# Side-chain replacements in a nanobody against HypC

The nanobody covered a surface of strands and adjoining loops on hydrogenase maturation factor HypC from a Clostridiales bacterium. Exposed leucines and a phenylalanine lay there among histidines, an asparagine and an aspartate. All structures and binding effects described here were computed, and none was measured experimentally.

Target sequence: MCLAIPAKVINMNNAHAEVDIMGVRKTVNILLVDDLNVGDKVMVHAGFAISKIEDEYFYFLEDTLQEMLGGSS

Starting nanobody: QVQLQESGGGLVQAGGSLRLSCTYSGQTGSISAVGWFRQAPGKERETVATITFDIGRIQYADAVKGRFTISRDNAKDTVYLEMNSLKPEDTAVYYCASVGESYDGVGEENWGQGTQVTVSS

Folding the sequences together gives this model.
Amino acid sequence: MCLAIPAKVINMNNAHAEVDIMGVRKTVNILLVDDLNVGDKVMVHAGFAISKIEDEYFYFLEDTLQEMLGGSS
Amino acid sequence: QVQLQESGGGLVQAGGSLRLSCTYSGQTGSISAVGWFRQAPGKERETVATITFDIGRIQYADAVKGRFTISRDNAKDTVYLEMNSLKPEDTAVYYCASVGESYDGVGEENWGQGTQVTVSS
Repeated sequence: MCLAIPAKVINMNNAHAEVDIMGVRKTVNILLVDDLNVGDKVMVHAGFAISKIEDEYFYFLEDTLQEMLGGSS
Repeated sequence: QVQLQESGGGLVQAGGSLRLSCTYSGQTGSISAVGWFRQAPGKERETVATITFDIGRIQYADAVKGRFTISRDNAKDTVYLEMNSLKPEDTAVYYCASVGESYDGVGEENWGQGTQVTVSS
């Protein structure tokens, strides 16, 4: 099952962006998502952004994934 | 490397239909998504429609919803853009592009050369 991971756009250059995925910086392709700006949130799959998402949904997803990966202490 | 070739463009009357084809070759197993884009004279290139291969997500620009259909024929290594109810404002060079997962996990795009679509009123 392929998963999409929430990411925050940190910097952009042409068809690529540097994004933050739960504290880790990664370069992804943004060709498929229009009207993207620094600070926007996206879902990332297989090294490319597939959609822009709203802030509230981003934080919900990020919190959910953080609980699943790290667990609540 | 992936190569893409568009075909099917041409001159058509408003209200008419065209079907564009984007045939991909080379290391096609790496392709994760294909998109159709267009650029009219004096305008920035814009997304028209996209299809992701493994997730199966299809998205359309608002301006073409209900009129255009993107589809994939994996047996022919082709993605289609079926364009109906064409308007003069659809006049543009249409490009297909693929995004594929590279070895280092960064998506890499490959572009076709474009095909002209002209819609006369």

Residues are numbered sequentially along each chain, without an antibody numbering scheme. Every replacement was in the binder, and each design was made from and compared with the incumbent, the best design up to that point.

At the start, the binder's CDR1 loop rested against target Phe48, CDR2 reached Leu32, His45 and Phe48, and CDR3 spanned a region that included His16, Asn29 and Leu31. The binder's framework also met target Leu31 and Asp34.

## Thr52→Tyr + Asp54→Ile + Ile55→Met

In CDR2, Thr52 touched target Phe48, while Asp54 and Ile55 lay against target His45, the aspartate forming a hydrogen bond. The design ranked worse. Tyr52 additionally reached target Leu32 and Ile50, and Met55 stayed on His45, but Ile54 made no lasting contact. Losing the histidine hydrogen bond may have outweighed the tyrosine's gains.

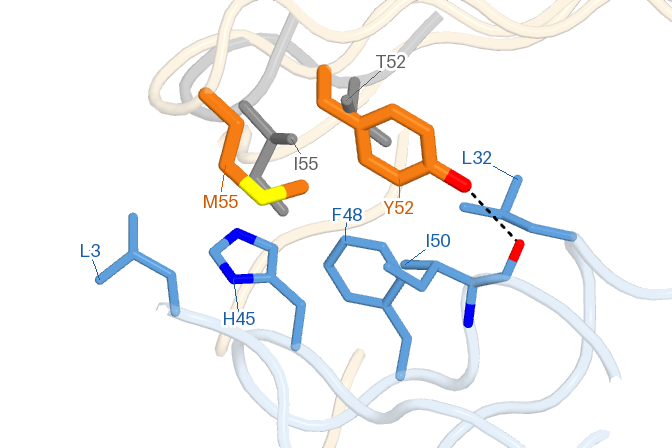
Thr52→Tyr and Ile55→Met near target Leu32, His45, Phe48 and Ile50, with old side chains gray, new ones orange and target residues blue. Here and below, any dashes link polar atoms that lie close in one sampled model; the text counts only contacts that most of the models share.

## Ile31→Val

Ile31 in CDR1 had no steady contact with the target. Shortening it was predicted to improve binding, and this design became the incumbent. Val31 made no contact either, and binder Thr47 lost its backbone hydrogen bond to target Asp34, so the contacts did not explain the gain.

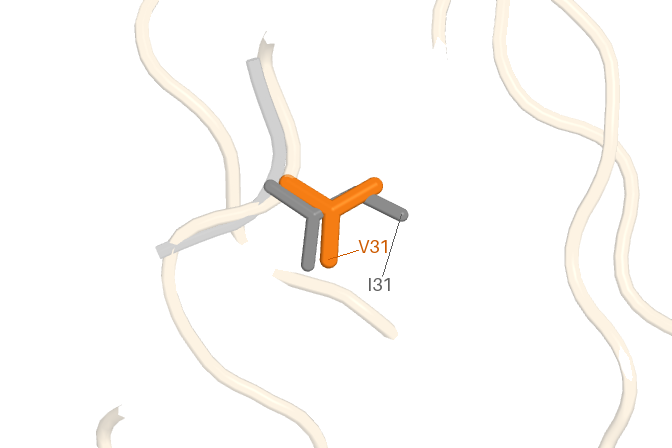
Ile31→Val, with no target residue near enough to draw.

## Ser32→Ile + Gly107→Pro + Glu108→Tyr

Ser32 rested on target Phe48. In CDR3, the Gly107 backbone hydrogen-bonded to target His16, Asn29 and Gly47, and Glu108 grazed Asn29. This combination ranked far worse. The binder could not be placed reliably, leaving the cause unresolved.

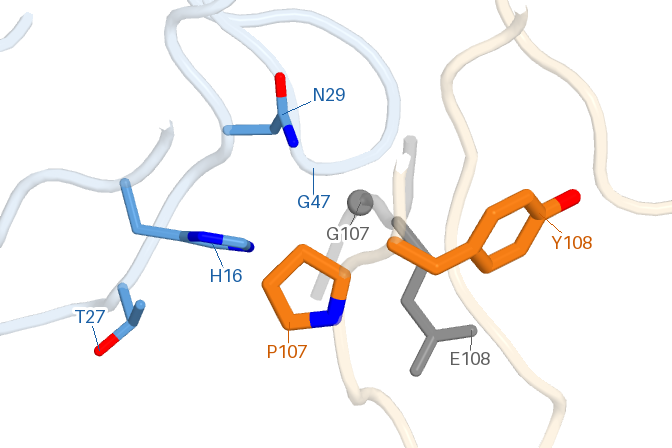
Gly107→Pro and Glu108→Tyr, overlaid on the earlier pose, near target His16, Thr27, Asn29 and Gly47.

## Ser32→Ile + Arg57→Leu + Gly107→Pro

Ser32 and Gly107 held the contacts just described, while Arg57 in CDR2 lay against target Ile50 and hydrogen-bonded to its backbone. A large impairment of binding was predicted. Ile32 met target His45 instead of Phe48, Leu57 only brushed Ser51, and Pro107 touched Gly47 without the glycine's hydrogen bonds. The binder appeared to have shifted as a whole.

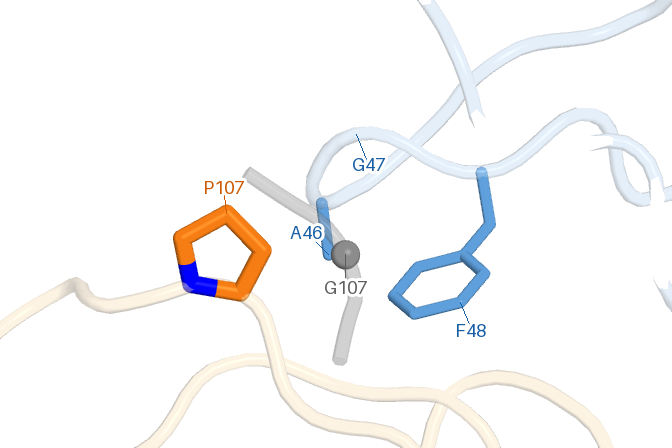
Gly107→Pro near target Ala46, Gly47 and Phe48, with the old binder overlaid on the new pose.

## Thr50→Val + Ile55→Val + Glu101→Gln

In the incumbent, Thr50 touched target Leu32, Ile55 touched Leu3, and Glu101 skimmed Ala46. The design ranked far worse. Val50 and Gln101 kept their predecessors' contacts, but Val55 left target Leu3 and scarcely reached Cys2. The shorter side chain may have filled its site poorly, although the loss of the Thr50 hydroxyl could also have mattered.

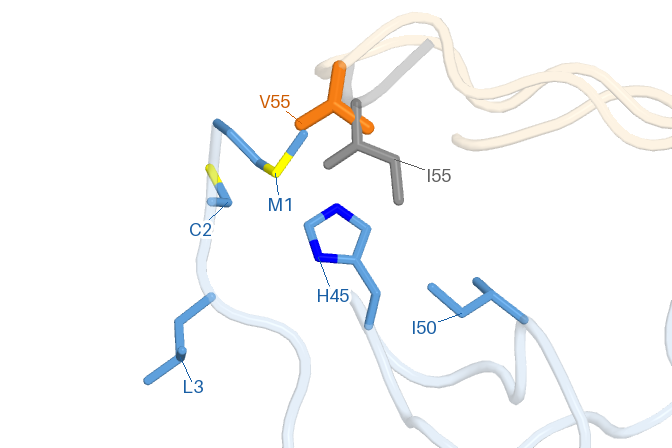
Ile55→Val near target Met1, Cys2, Leu3, His45 and Ile50.

## Asp54→Gly + Ile55→Gly + Gly105→His

Asp54 hydrogen-bonded to target His45, Ile55 leaned on Leu3, and Gly105 lay just within reach of Gly47. These replacements were predicted to impair binding severely. No dependable pose emerged. Adjacent glycines would have stripped CDR2 of contacting side chains and probably loosened it.

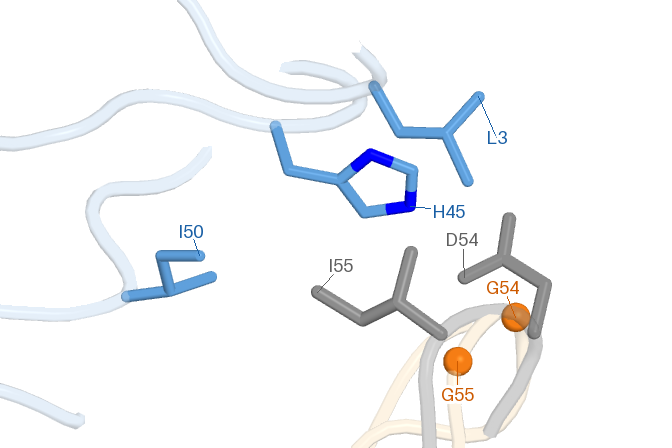
Asp54→Gly and Ile55→Gly, overlaid on the earlier pose, near target Leu3, His45 and Ile50.

## Arg57→Gly + Val99→Leu + Glu108→Met

Arg57 engaged target Ile50, Val99 in CDR3 nestled among Asn29, Leu31, Leu32 and Phe48, and Glu108 grazed Asn29. The result ranked worse. Leu99 kept the valine's partners and Met108 remained peripheral, whereas Gly57 lost touch with the target. Leaving Ile50 uncovered was a plausible cost.

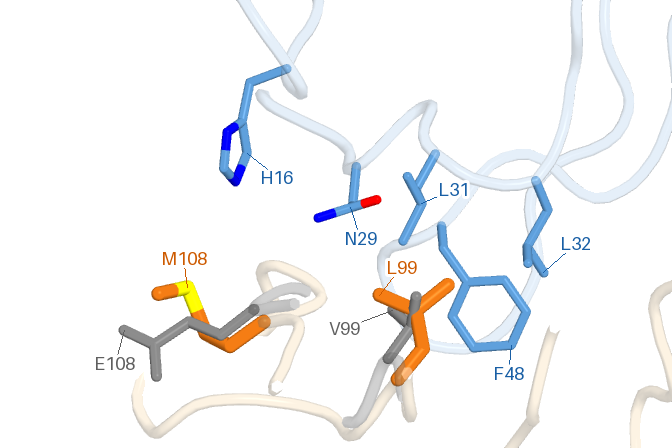
Val99→Leu and Glu108→Met near target His16, Asn29, Leu31, Leu32 and Phe48.

## Arg57→Leu + Gly100→Ser + Gly107→Pro

Arg57 engaged target Ile50, Gly100 had no steady partner, and Gly107 hydrogen-bonded to target His16, Asn29 and Gly47. The design ranked better, and all three replacements were carried forward.

Leu57 covered target Ile50, whose backbone now bonded to binder Gln59. Pro107, lacking a backbone NH, lay against target Gly47 without bonding to it, but kept the bonds to His16 and Asn29. Binder Thr47 regained its backbone bond to target Asp34, and binder Glu109 reached Ala15. Ser100 made no contact, yet it and the proline may have stiffened CDR3. Their individual contributions were not separated.

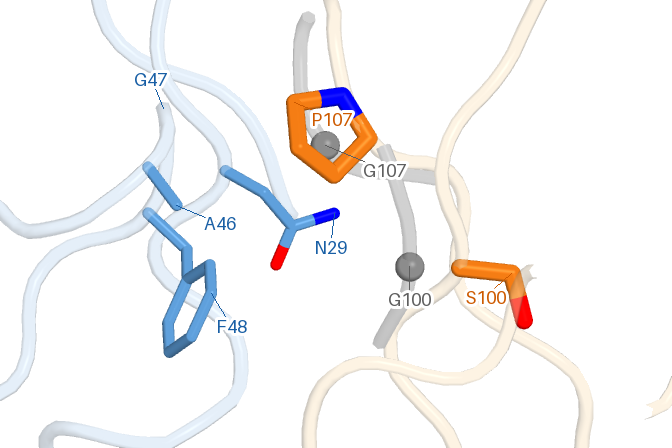
Gly107→Pro and Gly100→Ser near target Asn29, Ala46, Gly47 and Phe48.

## Ser32→Gly + Ile55→Glu + Val99→Ser

Ser32 touched target Phe48, Ile55 now lay on His45, and Val99 sat among Asn29, Leu31, Leu32 and Phe48. The design ranked far worse. Its placement was uncertain, perhaps because polar side chains had replaced two nonpolar ones at the interface.

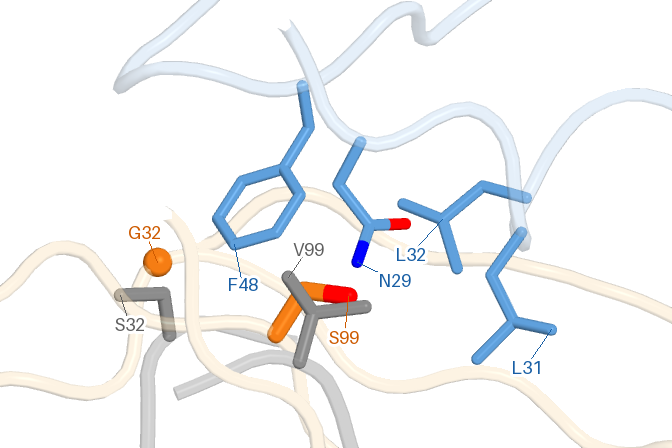
Val99→Ser and Ser32→Gly near target Asn29, Leu31, Leu32 and Phe48.

## Ser32→Asp + Pro107→Val + Glu108→Asp

Ser32 met target Phe48, Pro107 engaged His16, Asn29 and Gly47, and Glu108 brushed Asn29. The ranking was essentially unchanged, and the incumbent stayed. Asp32 remained on target Phe48, Val107 kept the backbone bonds while touching more of the target, and Asp108 hydrogen-bonded to His16. These gains may have been offset as binder Val99 left target Leu32 and binder Val106 left Thr27.

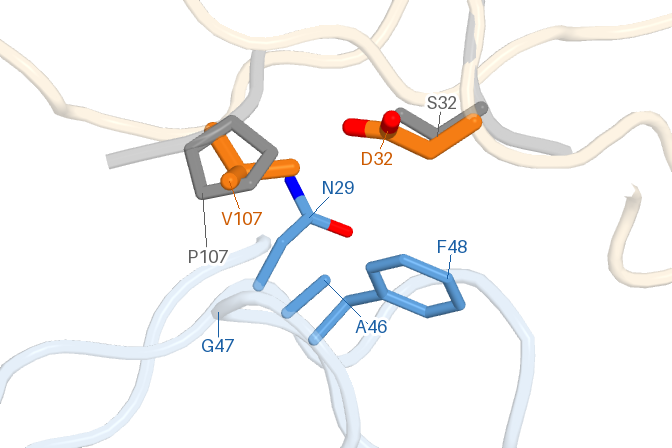
Pro107→Val and Ser32→Asp near target Asn29, Ala46, Gly47 and Phe48.

## Val31→Ile + Ser32→Ile + Ile55→Leu

Val31 had no target partner, Ser32 touched target Phe48, and Ile55 touched His45. The prediction was for much weaker binding. Without a trustworthy pose, no contact could explain it, although the design did undo the favorable shortening at position 31.

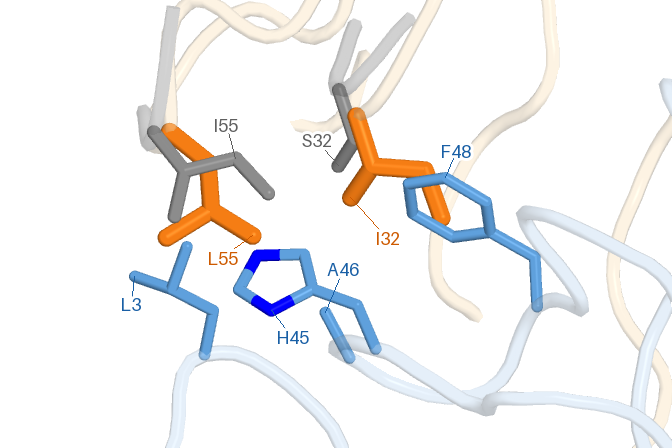
Ile55→Leu and Ser32→Ile, overlaid on the earlier pose, near target Leu3, His45, Ala46 and Phe48.

## Ser32→Ile + Val34→Ile + Glu108→Tyr

Ser32 lay on target Phe48, Val34 made no steady contact, and Glu108 grazed target Asn29. This design ranked better and became the incumbent. Ile32 offered Phe48 a larger nonpolar surface, a likely benefit, while Ile34 stayed out of contact and Tyr108 only skimmed target His16 and Asn29.

Ile32, Pro107 and Tyr108 had earlier ranked far worse together. They were now accompanied by Ile34, Leu57 and Ser100, which suggested that their value depended on the surrounding loops.

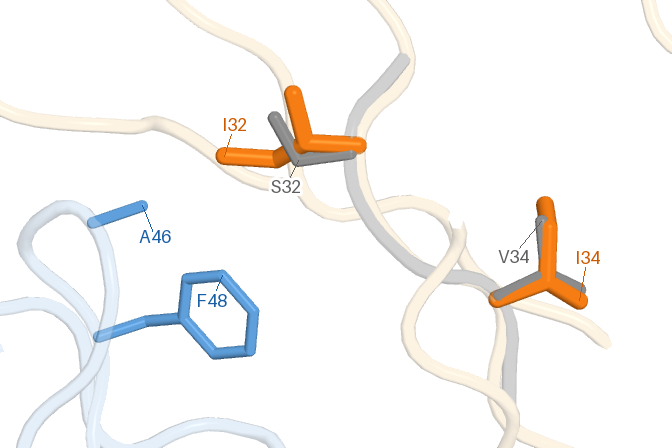
Ser32→Ile and Val34→Ile near target Ala46 and Phe48.

## Ile32→Thr

Ile32 rested against the ring of target Phe48. This single replacement was predicted to impair binding greatly. Thr32 still touched the ring, but contacts shifted elsewhere: despite some gains, binder Val99 lost target Leu32, Val106 lost Thr27, and Thr47 lost its backbone bond to Asp34. In this background, the isoleucine's bulk apparently helped seat the binder.

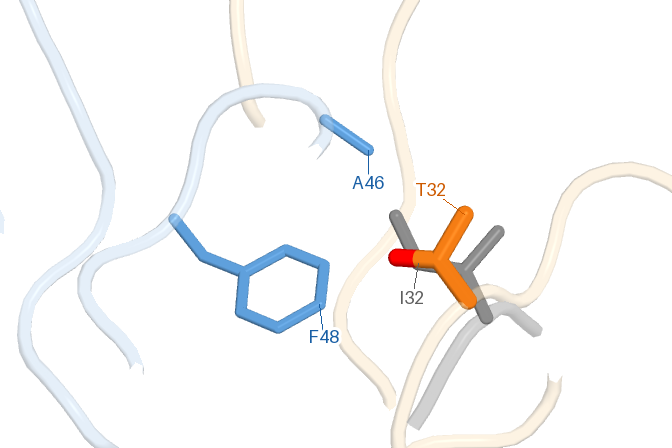
Ile32→Thr near target Ala46 and Phe48.

## Thr50→Ala

Thr50 in CDR2 touched target Leu32. With alanine there, the design ranked far worse. No reliable complex was obtained. The threonine may have filled space beside Leu32 or supported CDR2 through its hydroxyl, which the earlier valine had also lacked.

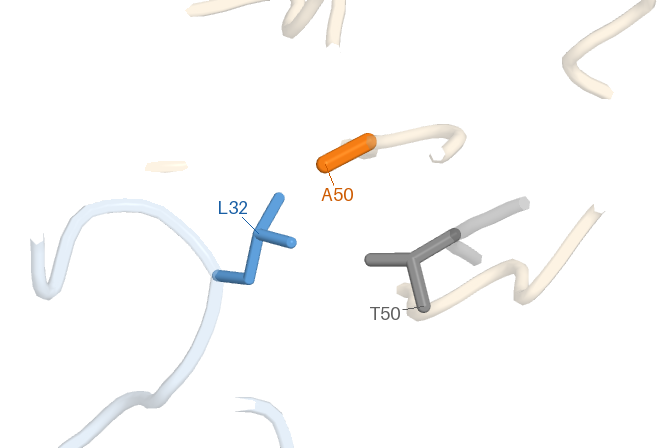
Thr50→Ala beside target Leu32.

## Ile32→Asn + Thr52→Ile + Glu109→Asp

Ile32 and Thr52 both touched target Phe48, while Glu109 lay against Ala15 and Leu31 and hydrogen-bonded to Asn29. The design fell far below the incumbent. Asn32 stayed on target Phe48 and Ile52 added Ile50, but the shorter Asp109 lost Ala15, and binder Val106 left target Thr27. The loss of isoleucine at position 32 probably contributed, given the threonine result.

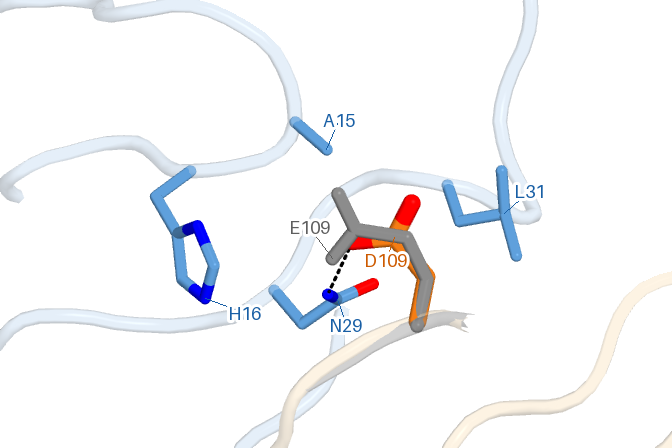
Glu109→Asp near target Ala15, His16, Asn29 and Leu31.

## Ile32→Asn + Ile55→Leu + Val106→Thr

Ile32 touched target Phe48, Ile55 touched Cys2 and His45, and Val106 touched Thr27. Binding was predicted to be much poorer. Asn32 bonded to the backbone of target Ala46, and binder Glu101 formed a salt bridge with target Lys26. However, Leu55 lost target Cys2, Thr106 disengaged, and binder Pro107 lost Gly47 and its bond to Asn29. The new polar contacts apparently did not compensate.

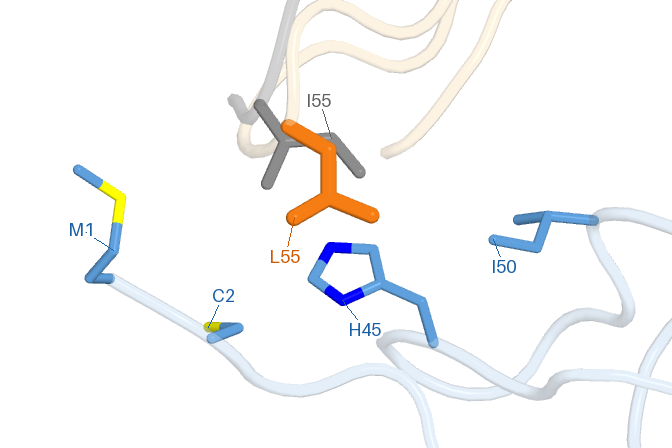
Ile55→Leu near target Met1, Cys2, His45 and Ile50.

## Val31→Ile + Ile32→Leu + Glu109→Asp

Val31 had no target contact, Ile32 met target Phe48, and Glu109 engaged Ala15, Leu31 and Asn29. The design ranked worse. Ile31 remained out of contact and Leu32 kept Phe48, but Asp109 retained only target Leu31. Shorter reach at position 109 and the reversal at position 31 were both plausible causes.

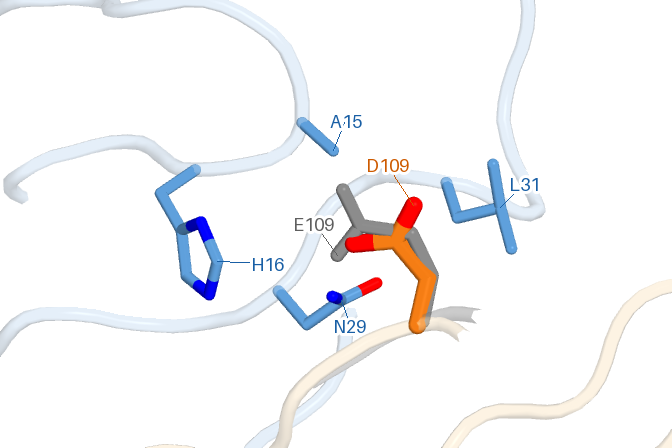
Glu109→Asp beside target Ala15, His16, Asn29 and Leu31.

## Ser98→Leu

Ser98, at the base of CDR3, made only glancing contact with target Leu31. Leucine was predicted to impair binding severely. The binder's position became uncertain, possibly because the larger side chain crowded the loop's base.

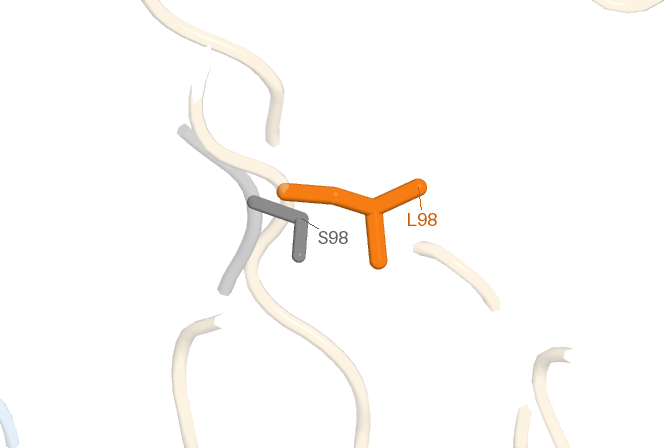
Ser98→Leu, with no target residue near enough to draw.

## Ile55→Leu

Ile55 lay against target Cys2 and His45. Its isomer ranked worse. Leu55 kept target His45 but exchanged Cys2 for Leu3. Because the two side chains are similarly hydrophobic, the difference probably arose from where they branch.

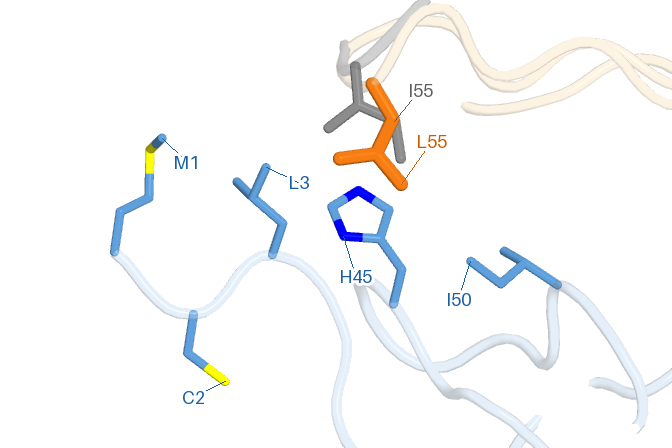
Ile55→Leu near target Met1, Cys2, Leu3, His45 and Ile50.

## What HypC wants from a binder

The best design carried Ile31→Val + Ser32→Ile + Val34→Ile + Arg57→Leu + Gly100→Ser + Gly107→Pro + Glu108→Tyr. It ranked far better than the start, and its interface was predicted with confidence.

Final nanobody: QVQLQESGGGLVQAGGSLRLSCTYSGQTGSVIAIGWFRQAPGKERETVATITFDIGLIQYADAVKGRFTISRDNAKDTVYLEMNSLKPEDTAVYYCASVSESYDGVPYENWGQGTQVTVSS

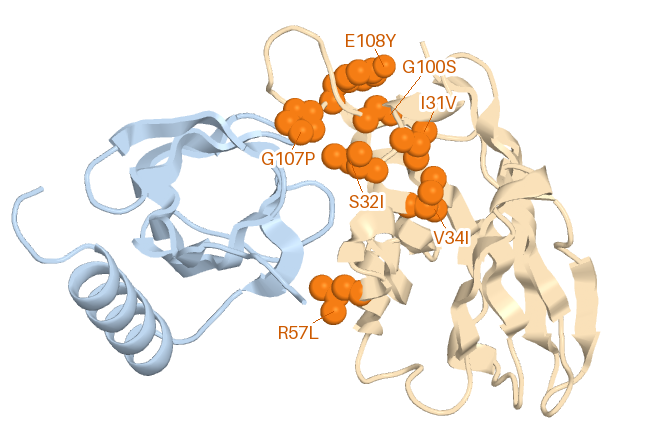
The final complex, with the target pale blue, the binder pale orange and side chains that differ from the start as orange spheres.

The predictions favored close cover of the target's Leu31, Leu32 and Phe48. Binder Val99 touched all three, with Phe37 and Trp111 on the first, Thr50 on the second, and Ile32, Ala33 and Thr52 on the third. Single replacements supported isoleucine over threonine at 32 and threonine over alanine at 50. At the edge, they supported isoleucine over leucine at 55, against target Cys2 and His45. Binder Leu57 and Val106 supplied nonpolar cover for target Ile50 and Thr27.

Around this patch, the favored designs kept hydrogen bonds from binder Asp54 to target His45, Thr47 to Asp34, Gln59 to the Ile50 backbone, and Glu109 to Asn29. The backbone at binder position 107 bonded to target His16 and Asn29, a role that glycine, proline and valine could each fill. Evidence for these preferences came mostly from combined replacements.

The predictions argued against bulk at binder position 98 and, less directly, against removing Asp54, shortening Glu109 or placing glycine at contacting CDR2 positions. They favored valine over isoleucine at 31, although neither touched the target. Added contacts alone were a poor guide, and replacements such as Ile32 and Pro107 were favored only in the company of suitable neighbors.